# Shaping a nanobody against a MarR family regulator

The target is a DNA-binding transcriptional regulator of the MarR family, from Pseudomonadota.

Target sequence: MTSTSTFPTVLRELLRTHQAFLAYAATHVHTLDLTLPQYDIIITLGDTPGMTFKKLGEKTLITKGTLTGVISRLEDKGLVQRVASETDGRSQIVRLTATGEALYERTFPEHLVFINRIFNDYSPEDVENLESALLRLHETVTTLRSNGSGKLADETDE

Starting nanobody: QVQLVESGGGLVQAGGTLKLSCAASGSISRLNFLAWYRQAPGKQRELVASILNDGSISYADSVKGRFTISKDNAENTLYLRMNSLKPEDTAVYYCKALRFSYGDLEAYWGQGTQVTVSS

Structure prediction before any mutation:
Amino acid sequence: MTSTSTFPTVLRELLRTHQAFLAYAATHVHTLDLTLPQYDIIITLGDTPGMTFKKLGEKTLITKGTLTGVISRLEDKGLVQRVASETDGRSQIVRLTATGEALYERTFPEHLVFINRIFNDYSPEDVENLESALLRLHETVTTLRSNGSGKLADETDE
Amino acid sequence: QVQLVESGGGLVQAGGTLKLSCAASGSISRLNFLAWYRQAPGKQRELVASILNDGSISYADSVKGRFTISKDNAENTLYLRMNSLKPEDTAVYYCKALRFSYGDLEAYWGQGTQVTVSS
Repeated sequence: MTSTSTFPTVLRELLRTHQAFLAYAATHVHTLDLTLPQYDIIITLGDTPGMTFKKLGEKTLITKGTLTGVISRLEDKGLVQRVASETDGRSQIVRLTATGEALYERTFPEHLVFINRIFNDYSPEDVENLESALLRLHETVTTLRSNGSGKLADETDE
Repeated sequence: QVQLVESGGGLVQAGGTLKLSCAASGSISRLNFLAWYRQAPGKQRELVASILNDGSISYADSVKGRFTISKDNAENTLYLRMNSLKPEDTAVYYCKALRFSYGDLEAYWGQGTQVTVSS
């Protein structure tokens, strides 16, 4: 049985779906007077004692080149703060302020409802099958990148 | 960061009832997806039932009408009540939670609890 020529179609739909999802999520976030990167930091910090810039970069979709600027704008809004690390006084921890925590607690369940509408017509099995396929693809790409291209770009950005 | 611990499994005769619990170490009201999965020996793990943050509930066809998923936000606990149990329900049952963030896949799994249904 010959394979189909579905490769370009799959990559096209992956990229288009990513862009469409981010645009959809941003519509709710913009009603909060926030940008999606700003909200990404808020929800990533929610229910945590805070984390370093490095860990925030690993846990958000924000590029390292823009992370400091996004955090500074959130500081200006009074939603996050920087504090010295308990274990290393030279490194800084970013955490939500009381105002940022209140915003997170008030808005995150509503945001989850907004995002969940994407899957209203999906069964739990449909969602799990999609997740499994995407995870497998992500692992394949990540493995090929590590095996074939040497060091990751992250080491050169330090 | 969320820990999940299942309990309530055991040996039961066909037609019997069990109630599984999954205790979470943190607030479940801010988790996007809560679910029960099961895995029988030699088979792939399969979704049994799920509940979304908005209260939407779904079941696998094989358990509809027999199983009931529920949660208690105040106690941070997910439940699965299993009625009319059949030998084919024999499996390790796992609790799963998903904490949504845009840049990180945070799926949390419990250790599993064995359910054995004898003829």

The target's site is mostly helical. It mixes hydrophobic residues, including F21, L36, I43, F108 and L112, with charged ones such as D47, K59 and E105. The nanobody meets it with all three binding loops, CDR1 to CDR3. Positions are numbered sequentially along each chain, not by an antibody scheme.

All structures and shifts in binding here are computed, not measured. Each round is compared with the current lead, the best design up to that point.

## CDR3 and its partner loops

What does S to K at position 101, in CDR3, do?

Prediction: Binding is improved, and this variant becomes the current lead. Serine only grazes target I43, T44 and K59, whereas the longer lysine rests against T44 and hydrogen-bonds to its backbone. Binder R99 also gains a salt bridge to target D47, and binder R30 reaches target P109, so the benefit may be partly indirect.

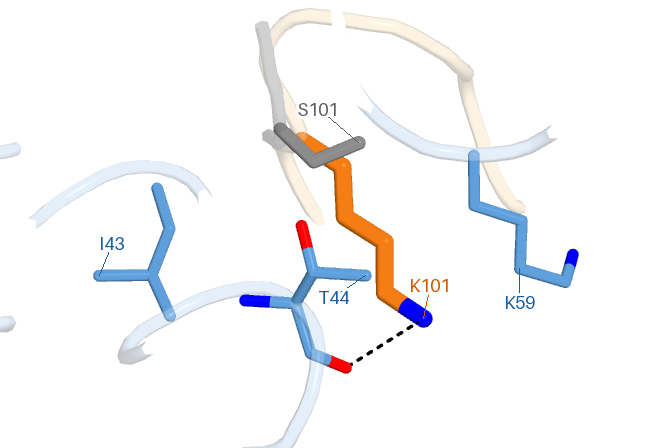
S to K at position 101 beside target I43, T44 and K59, with the old side chain gray, the new one orange and target residues blue. Here and below, any dashes link polar atoms that lie close in one sampled model; some don't hold up in repeat predictions, and the text doesn't count them.

How does Y to D at position 102 fare alongside D to M at position 104?

Prediction: The pair ranks far lower and is dropped. In the lead, binder Y102 nestles among target F21, A25, L36, D40, I43 and L61 and hydrogen-bonds to H111, while binder D104 pairs with target K59. The variant cannot be placed reliably. A small acid seems ill suited to that largely hydrophobic pocket, but either change could contribute.

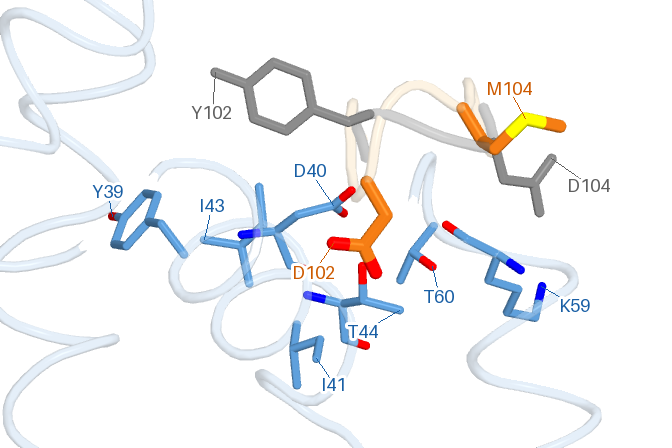
Y to D at position 102 and D to M at position 104, overlaid on the lead's pose near target D40, I43 and K59.

What about R to G at position 30, in CDR1, with F to D at position 100?

Prediction: Binding is greatly reduced, so the lead stands. Binder R30 forms a salt bridge with target D47 and lies against Y104, E105, F108 and P109. Binder F100 covers target I43, F108 and L112. No trustworthy pose emerges, but removing one side chain and putting a charge against hydrophobic surface could both be costly.

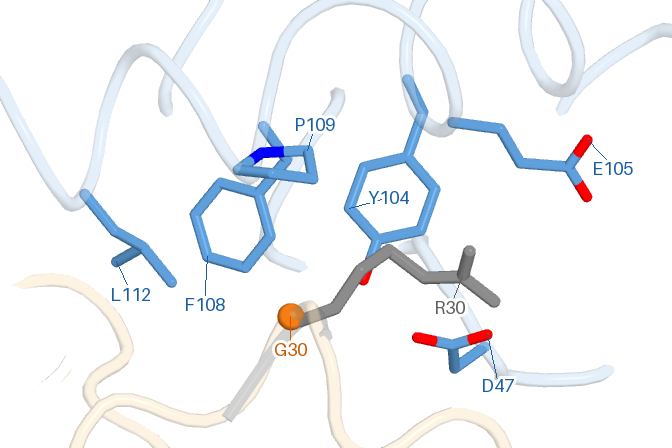
R to G at position 30, overlaid on the lead's pose near target D47, Y104 and E105.

What follows from R to L at position 99 plus Y to G at position 102?

Prediction: This variant ranks much lower and is set aside. Its binding geometry is uncertain. Leucine cannot reproduce binder R99's salt bridge to target D47 or its hydrogen bonds to target Y104 and the I43 and G46 backbone. Glycine, meanwhile, has nothing with which to fill the tyrosine's pocket.

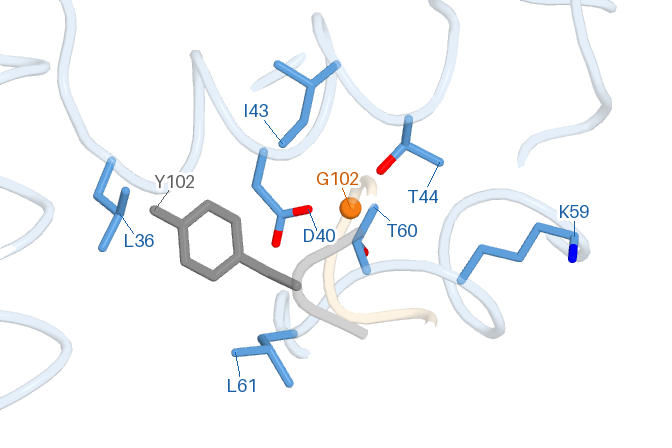
Y to G at position 102, overlaid on the lead's pose near target L36, D40, I43 and L61.

## CDR1, CDR2 and the helix around target L112

How do S to N at position 29 and N to I at position 53 affect the complex?

Prediction: Together they stabilize it, and both carry forward. Binder N53 contacts target L112, and isoleucine extends that contact to V113, a plausible hydrophobic match. At binder position 29, serine brushes target P109 and L112, and asparagine brushes only P109. The contacts point toward I53, though this round does not separate the changes.

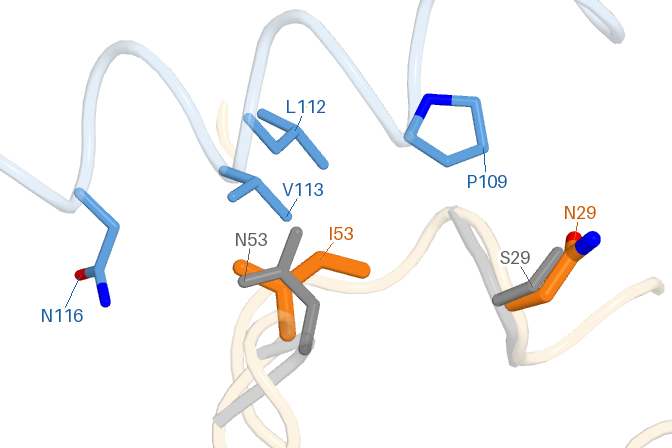
N to I at position 53 and S to N at position 29, with target P109, L112 and V113.

## Polar and hydrophobic contacts in CDR3 and CDR2

What happens with R to T at position 99 alone?

Prediction: The change is about neutral, and the lead keeps R99. Threonine gives up the salt bridge to target D47 and only skims F108. Binder K101 trades its contacts with target T44 for packing on F108, which may compensate. Arginine therefore looks replaceable here.

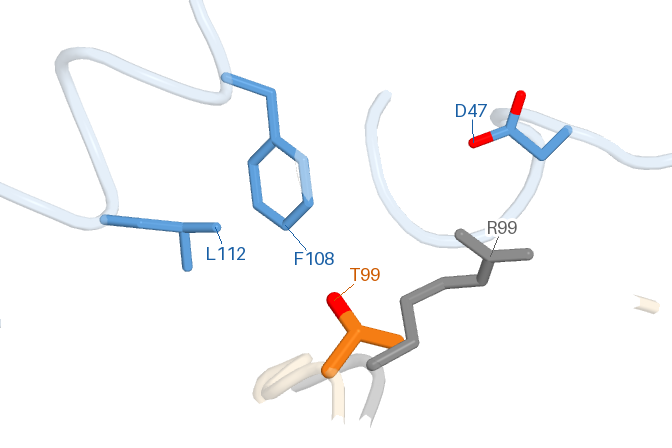
R to T at position 99, with target D47, F108 and L112.

Where do I to N at position 53 and K to S at position 101 leave the design?

Prediction: It ranks lower, so I53 and K101 stay. Restoring these starting residues loses the contact with target V113 and the hydrogen bond and close packing at T44. Since binder N29 is still present, I53, K101 or both appear useful in their own right.

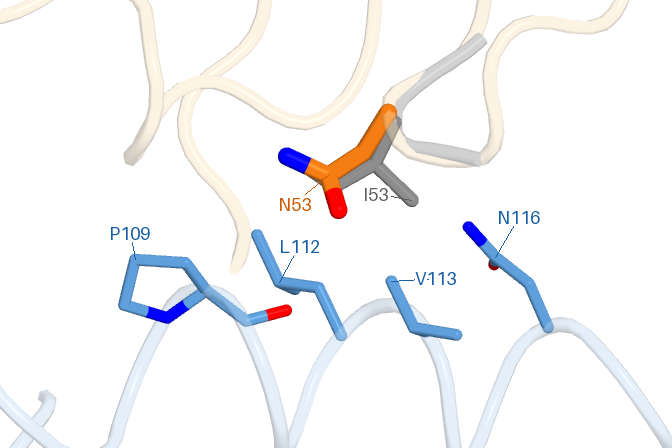
I to N at position 53, with target L112, V113 and N116.

What is the effect of F to Y at position 100?

Prediction: It is strongly deleterious, and F100 stays. Phenylalanine sits against target L112, while tyrosine makes only glancing contact with F21, F108 and L112. Binder Y102 also loses contact with target A25. The added hydroxyl may be hard to accommodate on this hydrophobic surface, unsettling both rings.

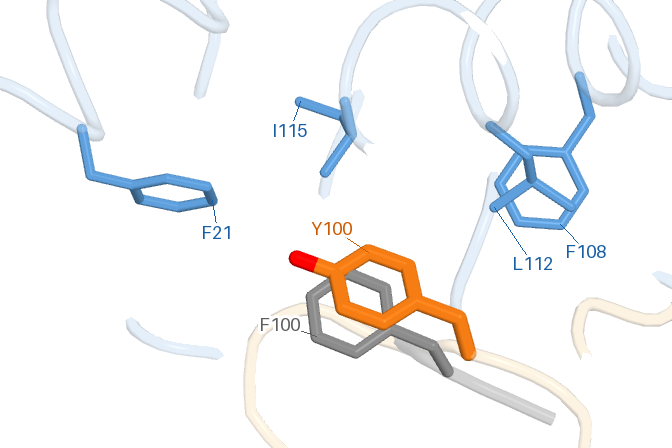
F to Y at position 100, with target F21, F108, L112 and I115.

## Around target D47 and T44

How does R to K at position 30 compare?

Prediction: Binding is essentially unchanged, and the lead remains. Lysine keeps the salt bridge to target D47, adds one to E105 and still lies against Y104 and F108. Contact with target P109 passes to binder N29. One flexible cation seems to substitute for another, with no clear reward for the extra salt bridge.

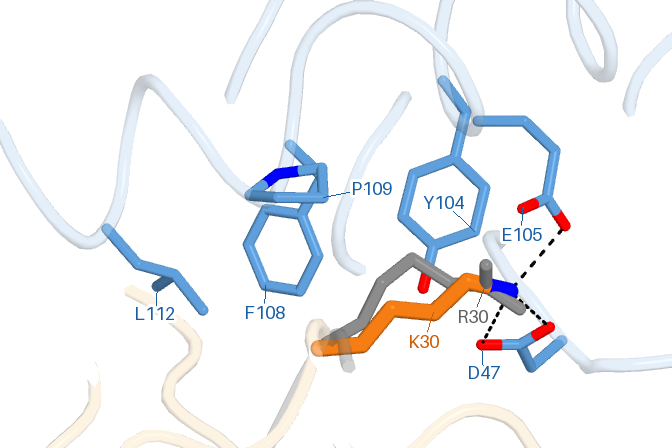
R to K at position 30, with target D47, Y104, E105 and F108.

And K to T at position 101?

Prediction: The variant ranks about level and is not adopted. Threonine replaces lysine's contacts at target T44 with packing against I43. Binder R99 loses its hold on target D47 but gains a hydrogen bond to the I43 backbone. These exchanges may roughly cancel.

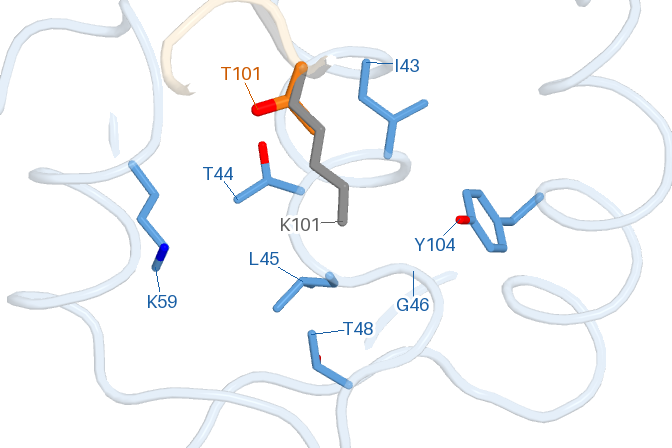
K to T at position 101, with target I43, T44 and G46.

What does R to H at position 30 bring?

Prediction: The design binds better and becomes the current lead. In place of arginine's salt bridge, histidine hydrogen-bonds to target D47, Y104 and E105 while fitting against D47, Y104 and F108. Its compact polar ring may suit this acidic and aromatic patch better than a long cation does. Binder N29 also settles on target P109, and binder R99 trades packing on target D47 for a bond to the I43 backbone.

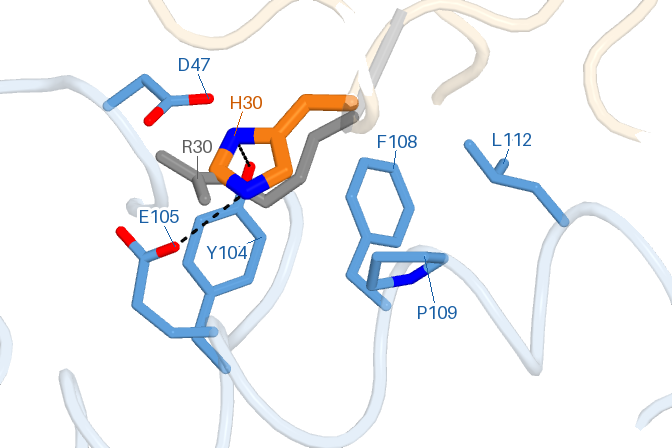
R to H at position 30, with target D47, Y104, E105 and F108.

## Along CDR3

What comes of F to Y at position 100 with D to T at position 104?

Prediction: Binding is reduced, and neither change is kept. Tyrosine again loosens the contact with target L112, and threonine touches target K59 without aspartate's salt bridge. Binder H30 and R99 lose hydrogen bonds, although binder K101 gains one. The earlier result makes Y100 a suspect, while the role of T104 is unresolved.

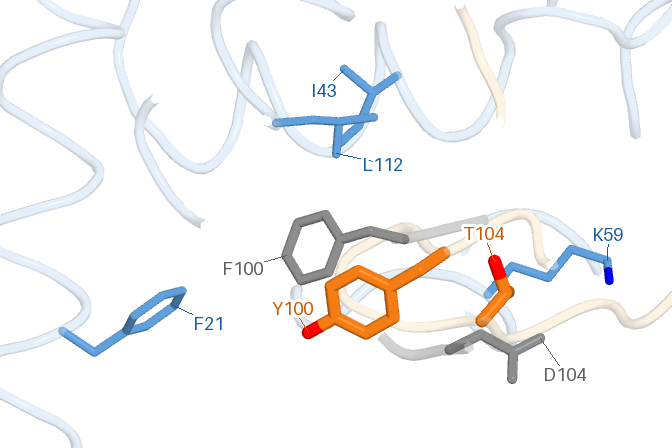
F to Y at position 100 and D to T at position 104, with target F21, K59 and L112.

How about R to Y at position 99 with D to E at position 104?

Prediction: The pair strongly destabilizes the complex and is discarded. Glutamate preserves the salt bridge to target K59. Tyrosine hydrogen-bonds to target D47 but lacks arginine's charge and backbone bonds, and binder H30 loses its bond to target Y104. Yet binder K101 takes over those backbone contacts, and threonine is tolerated at position 99, so the contacts do not fully explain so large a drop.

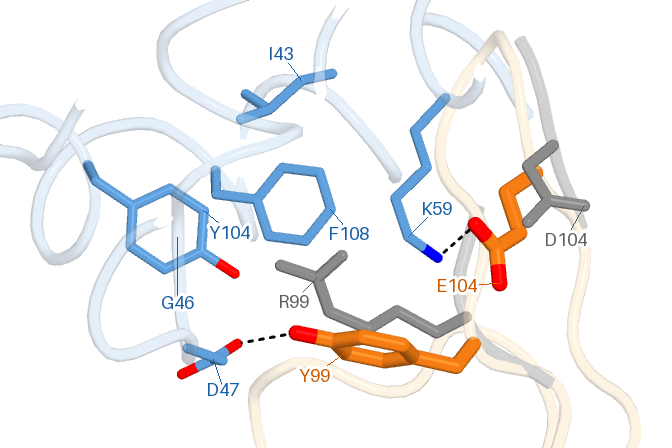
R to Y at position 99 and D to E at position 104, with target D47, K59 and Y104.

What does Y to T at position 102 do on its own?

Prediction: The variant binds far worse, and Y102 stays. Threonine merely brushes target L22, D40, I43 and L61, losing tyrosine's broad packing and its hydrogen bond to H111. Binder F100 gains contact with target F21, apparently too little to make up for an underfilled pocket.

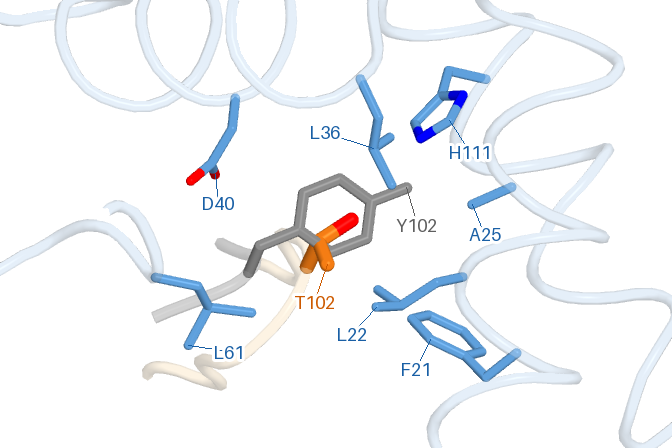
Y to T at position 102, with target F21, A25, L36, L61 and H111.

How does R to L at position 99 combine with Y to R at position 102?

Prediction: It ranks far lower, leaving the lead in place. There is no dependable structure to interpret. Leucine cannot make binder R99's polar contacts, and arginine, though large, is probably a poor substitute for a neutral aromatic ring in the pocket.

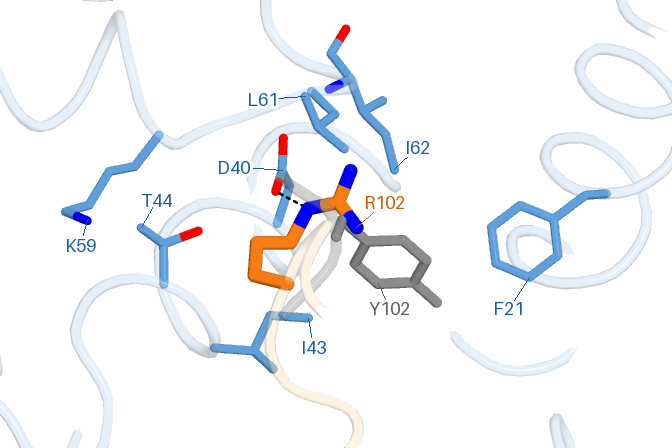
Y to R at position 102, overlaid on the lead's pose near target F21, D40, I43 and L61.

## The whole interface

The best design carries S to N at position 29, R to H at position 30, N to I at position 53 and S to K at position 101. It is predicted to bind far better than the start, with a confidently modelled interface.

Final nanobody: QVQLVESGGGLVQAGGTLKLSCAASGSINHLNFLAWYRQAPGKQRELVASILIDGSISYADSVKGRFTISKDNAENTLYLRMNSLKPEDTAVYYCKALRFKYGDLEAYWGQGTQVTVSS

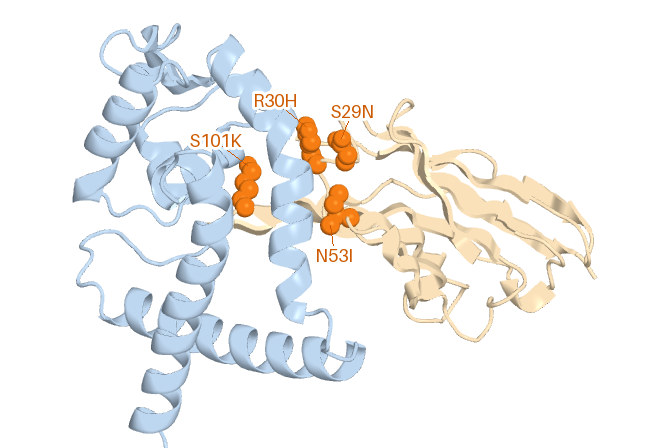
The final complex, with the target pale blue, the binder pale orange and side chains that differ from the start as orange spheres.

Above all, the predictions favor two aromatic residues in the binder's CDR3: Y102 to fill the pocket and bond to target H111, and F100 to lie against target L112. Around them, they favor histidine at position 30 for the target's acidic and aromatic patch, and hydrophobic I53, introduced together with N29, facing target L112 and V113.

The binder's polar positions allow more freedom. Lysine ranks above serine at 101, and threonine does about as well as the lead's residue at either 99 or 101. Binder D104 pairs with target K59, though it is never changed alone. The predictions argue against small or charged residues at 102, added polarity at 100, and combining Y99 with E104.